Scientist: How does a nanobody grip a site where exposed backbone lies between greasy side chains and charged ones? The target is NADH dehydrogenase subunit E from Clostridia.

Target sequence: MKVQICIGSSCHLRGSETIVKTFNRLLKEEKLEAQVELCGSFCMGACSKGVSVKIGENIYHVKPEDAEDFFREVIRKEAAR

Starting nanobody: QVQLVESGGGLVQPGGSLRLSCAASGFSFDDENLTQMGWFRQAPGQGLEAVAAIDVEDGDTYYADSVKGRFTISRDNSKNTLYLQMNSLRAEDTAVYYCAAIFSYRDEENIINIYWGQGTLVTVSS

Co-folded model of the target and the binder:
């Protein structure tokens, strides 16, 4: 599955680098690298509520401090069969 | 060595059309690490706004709500050039328009890099 993390000047200030690093670490720890592909995307809206993370048709706003919980509650569940 | 050079900006009346070009050099549009290309704009005194993007692998396109139905992003791989067709232009479309490219290196610890052009000015005024 593709997880698109918004990257841009505004979203960089919202901690997109931290979110990318956190997701990469957890993908390795949970051994999900084959099921989950991380991609950068341009931010297509305001990122004031967090970094935009797109999975399929769904768009989420994720704060850096919530990245681990978001991974467990959304990404891991979507990667499970 | 990655370079993006925009052109095609200028002065146009409301309701008019322009086509922006972004000539790319130092990489090819079939580069396996190139994941997305897009257009951004910055109006005077405003922040940077995403306008349109194209996913390189599947060709999916994305648009800001303010430009949907009026702007079209496209590319010509043989010319290594990205385009933005702008129709039904409005005064609020006045901005400096930037081309950008995202590279995602999946096998190199998922490194994500963005390259920016220098911008081309579009002025919509009667």
């Amino acid at each position: 599955m593709k997880v698109q993390i918004c990257i841009g000047s505004s979203c960089h200030l919202r901690g997109s680098e931290t979110i990318v690093k956190t997701f990469n670490r957890l993908l390795k720890e949970e051994k999900l690298e084959a099921q989950v592909e991380l991609c950068g995307s341009f931010c297509m809206g305001a990122c004031s509520k967090g970094v935009s993370v797109k999975i399929g048709e769904n768009i989420y706003h994720v704060k850096p401090e919530d990245a681990e919980d978001f991974f467990r509650e959304v990404i891991r569940k979507e990667a499970a069969r | 060595q990655v370079q993006l050079v925009e052109s095609g900006g200028g002065l146009v009346q409301p309701g008019g059309s322009l086509r922006l070009s972004c000539a790319a050099s130092g990489f090819s549009f079939d580069d396996e690490n190139l994941t997305q290309m897009g257009w951004f704009r910055q109006a005077p005194g405003q922040g940077l706004e995403a306008v349109a993007a194209i996913d390189v692998e599947d060709g999916d396109t994305y648009y800001a709500d303010s430009v949907k139905g009026r702007f079209t992003i496209s590319r010509d791989n043989s010319k290594n050039t990205l385009y933005l067709q702008m129709n039904s232009l409005r005064a609020e479309d006045t901005a400096v328009y930037y081309c950008a490219a995202i590279f995602s290196y999946r096998d190199e610890e998922n490194i994500i890099n963005i390259y920016w052009g220098q911008g081309t000015l579009v002025t919509v005024s009667s």

Colleague: It has to combine nonpolar packing with hydrogen bonding. Every structure and outcome here is a computed prediction, plausible but untested by experiment. Numbering is sequential along each chain, with no antibody scheme.

Initially, binder Gln36, Phe40, Ala53, Ala100 and Ile102 surround target Phe42. The binder's CDR3 loop also covers target Ile7 and Gly40 and reaches Asn24 and Glu37. This design is the baseline until a variant outranks it and takes over.

Scientist: What comes of replacing binder Gln36 in CDR1 and Ile102 in CDR3, as Gln36 to Leu and Ile102 to Tyr?

Colleague: The variant ranks lower, with no reliable pose. Gln36 hydrogen-bonds to the backbone of target Phe42, which a leucine side chain cannot do. Tyrosine may also be too bulky where Ile102 rests against target Gly40, Ser41 and Phe42.

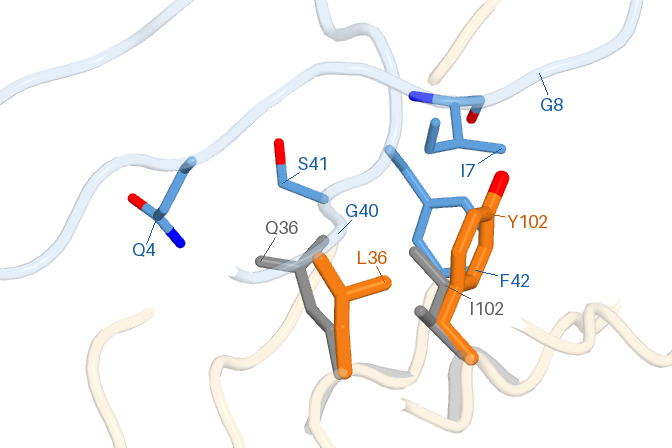
Ile102 to Tyr and Gln36 to Leu are overlaid on the earlier pose, with old side chains gray, new ones orange, and target residues including Gly40 and Phe42 blue. The close-ups each come from a single predicted structure, whose polar contacts are dashed; the text goes by what most predictions agree on, which may be fewer bonds.

Scientist: And Glu57 to Asp in CDR2, with Ile102 to Gln?

Colleague: That ranks lower too, and its placement is uncertain. Glu57 only grazes target Lys2, so I suspect the polar amide replacing the well-packed Ile102, though the pair cannot be separated.

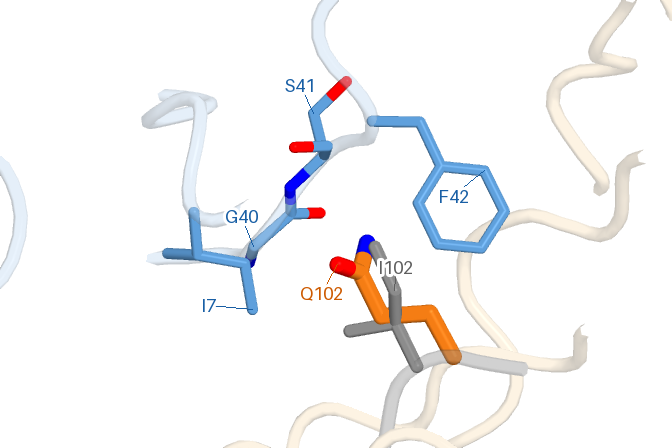
Ile102 to Gln is shown beside target Ile7, Gly40 and Phe42.

Scientist: What about Gly38 to Gln in CDR1, with Ile102 to Thr?

Colleague: It falls below the baseline, without a dependable pose. Binder Gly38 lies near target Phe42, where a side chain might not fit, and threonine makes position 102 more polar.

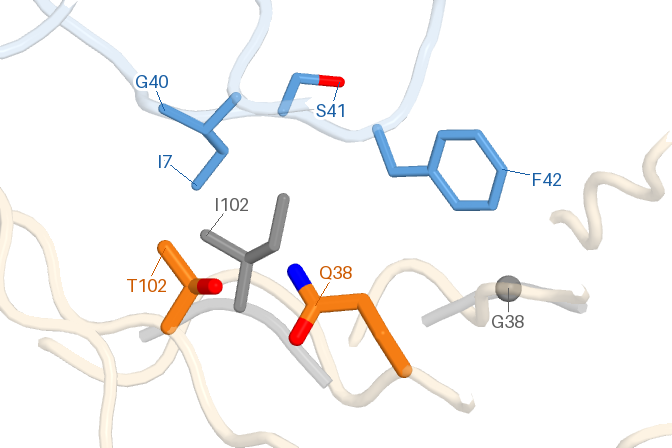
Ile102 to Thr and Gly38 to Gln appear with target Gly40 and Phe42.

Scientist: Suppose Gln36 to Lys comes with Asn110 to Leu in CDR3?

Colleague: The design ranks lower and cannot be placed with confidence. Both original amides make hydrogen bonds, Gln36 to the target's Phe42 backbone and Asn110 to its Asn24. Losing either could matter.

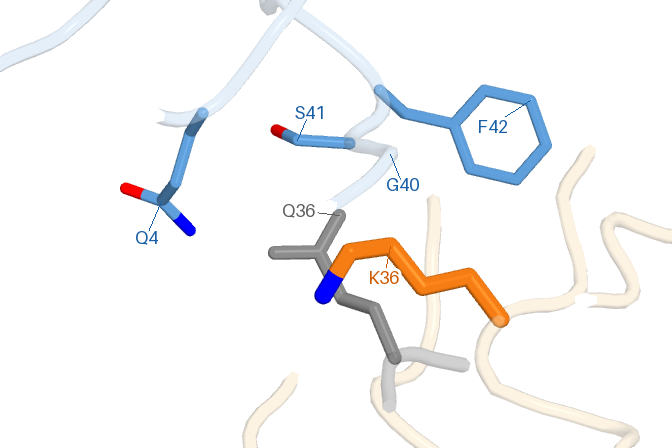
Gln36 to Lys is drawn near target Gln4, Ser41 and Phe42.

Scientist: How do Arg106 to Leu and Ile112 to Asp fare, both in CDR3?

Colleague: They rank lower, leaving the pose unresolved. Leucine cannot keep the salt bridge from Arg106 to target Glu37. Aspartate brings charge where Ile112 covers target Ile7 and Gly40, and burying it is probably costly.

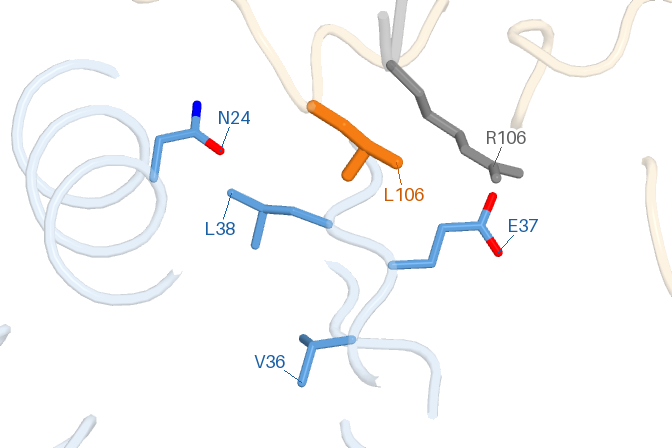
Arg106 to Leu is shown with target Asn24, Glu37 and Leu38.

Scientist: And Gly38 to Tyr, with Glu109 to Asp in CDR3?

Colleague: Lower again, with no trustworthy pose. Glu109 bonds to target Asn24 through its own backbone, which aspartate retains, so crowding near target Phe42 by the new ring seems the likelier cause.

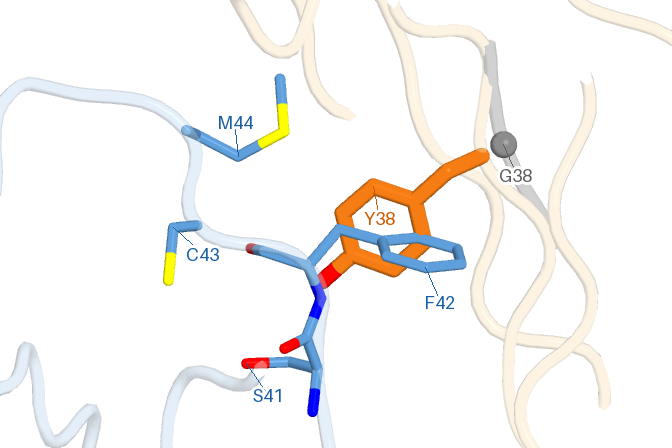
Gly38 to Tyr is overlaid on the earlier pose beside target Phe42 and Met44.

Scientist: What does Thr35 to Asn in CDR1 do alongside Ile102 to Val?

Colleague: This ranks higher, and both replacements enter the baseline. Thr35 only brushes target Gly40, whereas Asn35 hydrogen-bonds to that residue's backbone and lies against target Cys39. Val102 still covers target Gly40 and Phe42, trading Ser41 for Ile7. Valine keeps isoleucine's branched, nonpolar character, which may be why it is accepted, but either replacement could supply the gain.

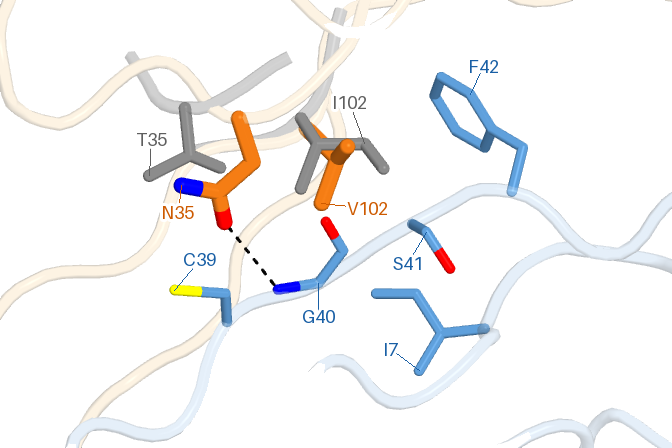
Ile102 to Val and Thr35 to Asn appear with target Ile7, Cys39, Gly40 and Phe42.

Scientist: From there, what about Val102 to Gly and Ser104 to Thr in CDR3?

Colleague: The pair ranks lower, and its pose is doubtful. Glycine removes the side chain covering target Ile7 and Phe42, plausibly leaving a gap. Threonine adds bulk where Ser104 skims target Leu38, Cys39 and Gly40.

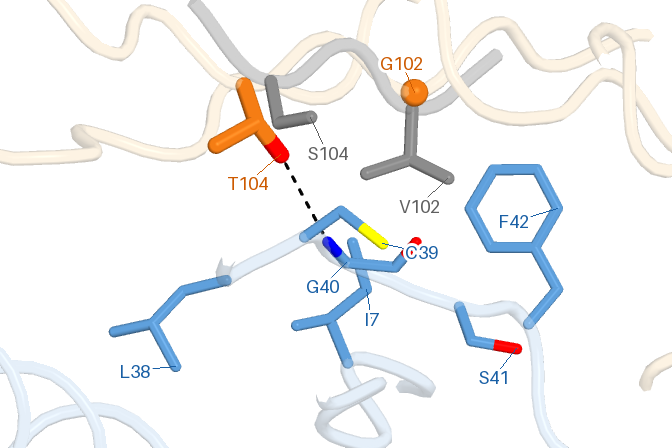
Ser104 to Thr and Val102 to Gly are drawn with target Ile7 and Leu38 through Phe42.

Scientist: And the round with Glu57 to Thr and Ser104 to Asp?

Colleague: It ranks far lower, with no settled pose. In this baseline Glu57 forms a salt bridge with target Lys2, which threonine cannot replace. Aspartate may also put charge uncomfortably near the target strand's carbonyls.

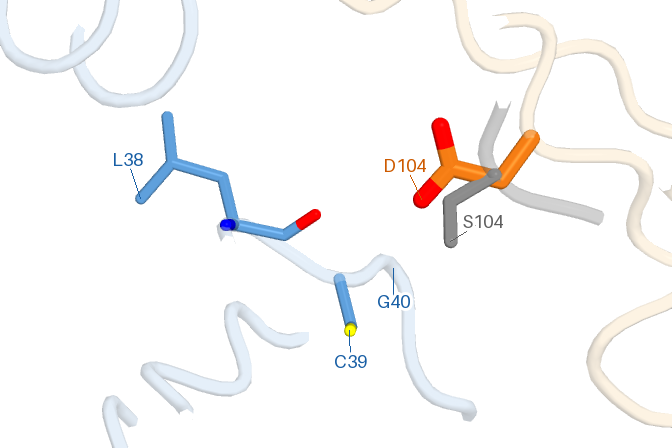
Ser104 to Asp is shown beside target Leu38, Cys39 and Gly40.

Scientist: What follows from Ala53 to Phe in CDR2 and Ala101 to Arg in CDR3?

Colleague: A much lower rank. Both alanines sit at the fringe of target Phe42. Large replacements could crowd that ring, though there is no reliable pose to confirm it.

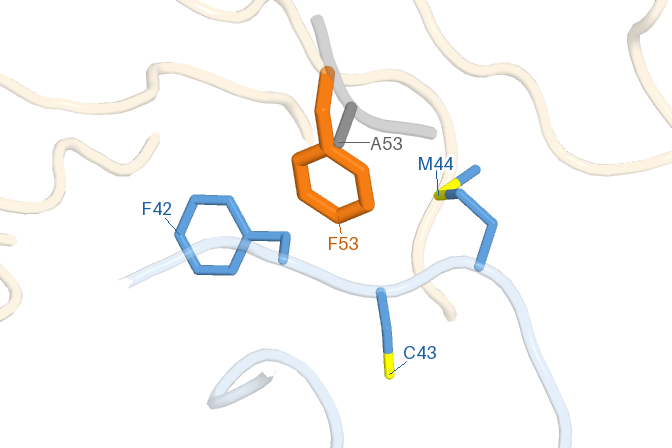
Ala53 to Phe appears near target Phe42, Cys43 and Met44.

Scientist: How about Gly38 to Leu with Ser104 to Tyr?

Colleague: That ranks far lower, and its placement is unclear. The small originals lightly touch target Phe42 and the Leu38 to Gly40 stretch, respectively. Each enlargement at these positions accompanies a drop, suggesting limited room.

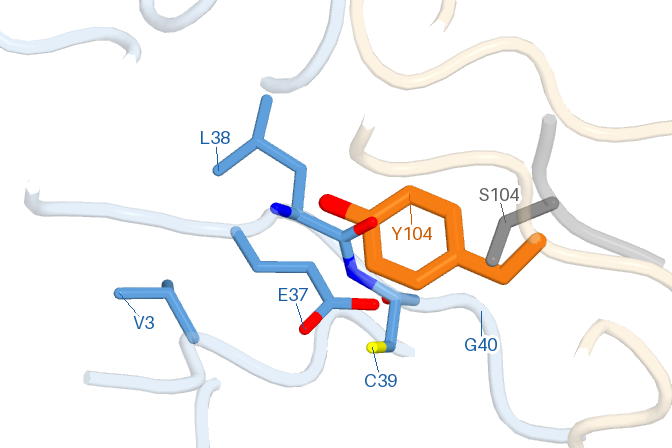
Ser104 to Tyr is overlaid on the earlier pose beside target Glu37 through Gly40.

Scientist: And Asp55 to Leu in CDR2, with Ile114 to Thr in CDR3?

Colleague: This lands far lower, without a credible pose. Asp55 is just within reach of target Gln4, while Ile114 lies against target Ile7 and Phe42. Putting hydrocarbon beside an amide and a hydroxyl beside hydrocarbon may mismatch both spots.

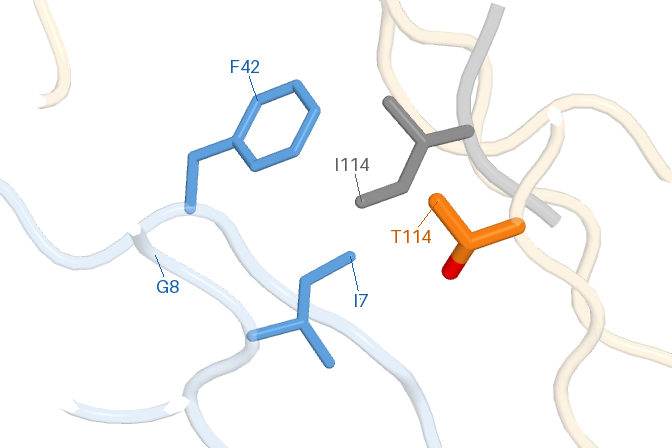
Ile114 to Thr is drawn with target Ile7, Gly8 and Phe42.

Scientist: What happens with Asn110 to Tyr and Ile114 to Ala?

Colleague: The design ranks far higher and becomes the baseline. Asn110 bonds to target Asn24 and touches Leu38. Tyr110 holds Asn24 through its own backbone and spreads across target Leu27, Glu37 and Leu38. Nearby, binder Arg106 switches its salt bridge from target Glu37 to Glu33, and binder Glu109 trades its hydrogen bond to Asn24 for packing.

Ala114 keeps only faint contact with target Ile7 and Phe42. The broad aromatic surface is a tempting explanation, but the smaller alanine might also help the loop settle.

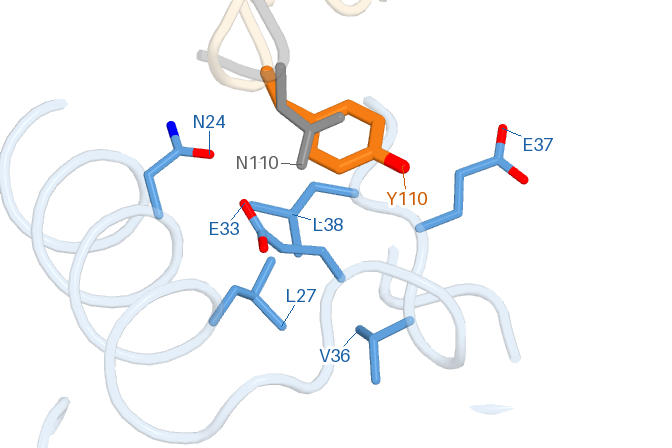
Asn110 to Tyr is shown among target Asn24, Leu27, Glu37 and Leu38.

Scientist: What about Asn113 to Glu and Ala114 to Pro, neighbours in CDR3?

Colleague: They rank much lower. Position 113 stays marginal near target Ile7, while Pro114 packs more closely on Ile7 and Phe42. New hydrogen bonds appear elsewhere, although binder Asp55 loses its bond to target Gln4. These mixed contacts don't explain so large a drop.

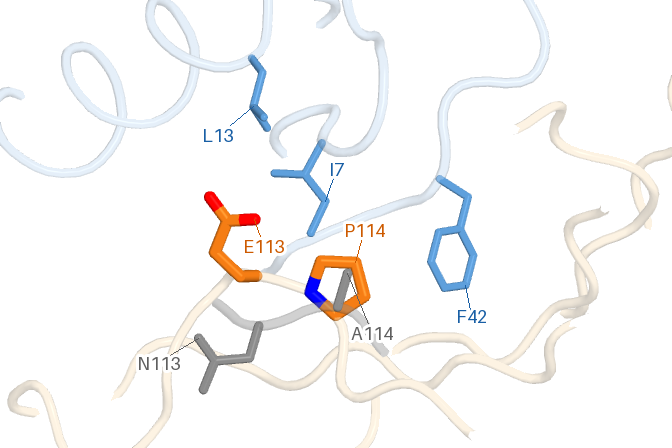
Ala114 to Pro and Asn113 to Glu appear with target Ile7, Leu13 and Phe42.

Scientist: And Ala114 to Pro with Glu108 to Gly, in the same loop?

Colleague: Far lower as well. The pose shifts, Pro114 meets target Ile7, and position 108 remains peripheral. Both proline variants lose the contacts of binder Asn35, Asp55 and Val102 that pack on target Gly40, bond to Gln4 and pack on Ser41, respectively. Proline's constrained backbone may be responsible, though it is never tested alone.

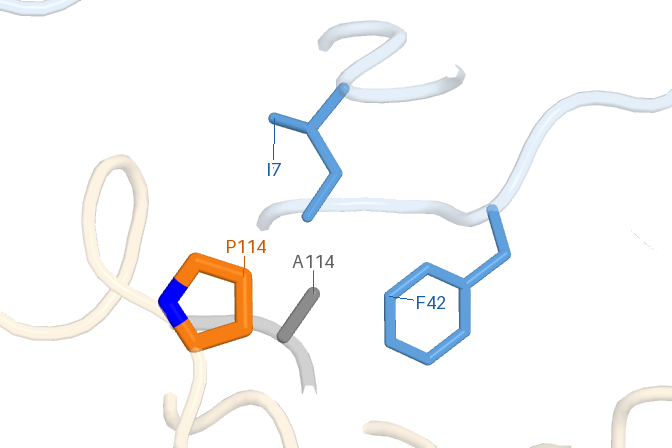
Ala114 to Pro is drawn beside target Ile7 and Phe42.

Scientist: How do Met37 to Leu in CDR1 and Tyr62 to Glu in CDR2 compare?

Colleague: They rank higher, and both are kept. Binder position 37 hardly reaches target Phe42 either way. Glu62 still rests on target Met44 but lacks tyrosine's hydrogen bond to target Lys54. Elsewhere, binder Ser104 gains a bond to the backbone of target Leu38, binder Ile112 packs against that leucine, and binder Phe40 reaches target Gly8, while Gln36 loses its packing on Phe42. The benefit may therefore be indirect.

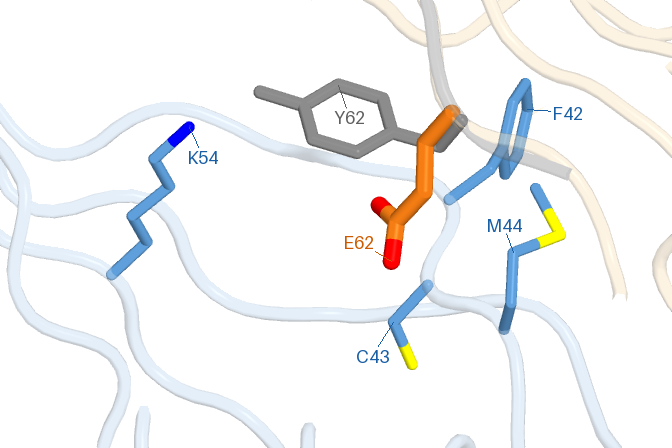
Tyr62 to Glu is shown with target Phe42, Met44 and Lys54.

Scientist: Which design comes out best overall?

Colleague: That one, ranking far higher than the start. It carries Thr35 to Asn, Met37 to Leu, Tyr62 to Glu, Ile102 to Val, Asn110 to Tyr and Ile114 to Ala.

Final sequence: QVQLVESGGGLVQPGGSLRLSCAASGFSFDDENLNQLGWFRQAPGQGLEAVAAIDVEDGDTEYADSVKGRFTISRDNSKNTLYLQMNSLRAEDTAVYYCAAVFSYRDEEYIINAYWGQGTLVTVSS

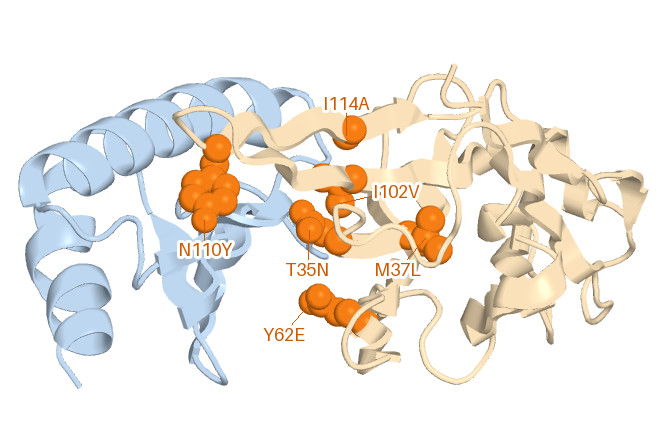
The final complex shows the target in pale blue and the binder in pale orange, with side chains that differ from the start as orange spheres.

Scientist: So what does this target want from a binder?

Colleague: The predictions favor a nonpolar centre, with binder Phe40, Ala100, Val102 and Ile112 covering the patch around target Phe42 and Ile7, and an aromatic Tyr110 over target Leu27 and Leu38. They favor neutral polar side chains at binder positions 35, 36 and 104 to bond with exposed target backbone. At the rim, acidic Asp55 and Glu57 meet target Gln4 and Lys2, and Arg106 reaches target Glu33.

They argue against bulk at binder positions 38, 53, 101 and 104, against polar residues, tyrosine or glycine at 102, against charge at 112, and against proline at 114, where alanine serves. Because every round pairs two replacements, each single-position preference remains an inference.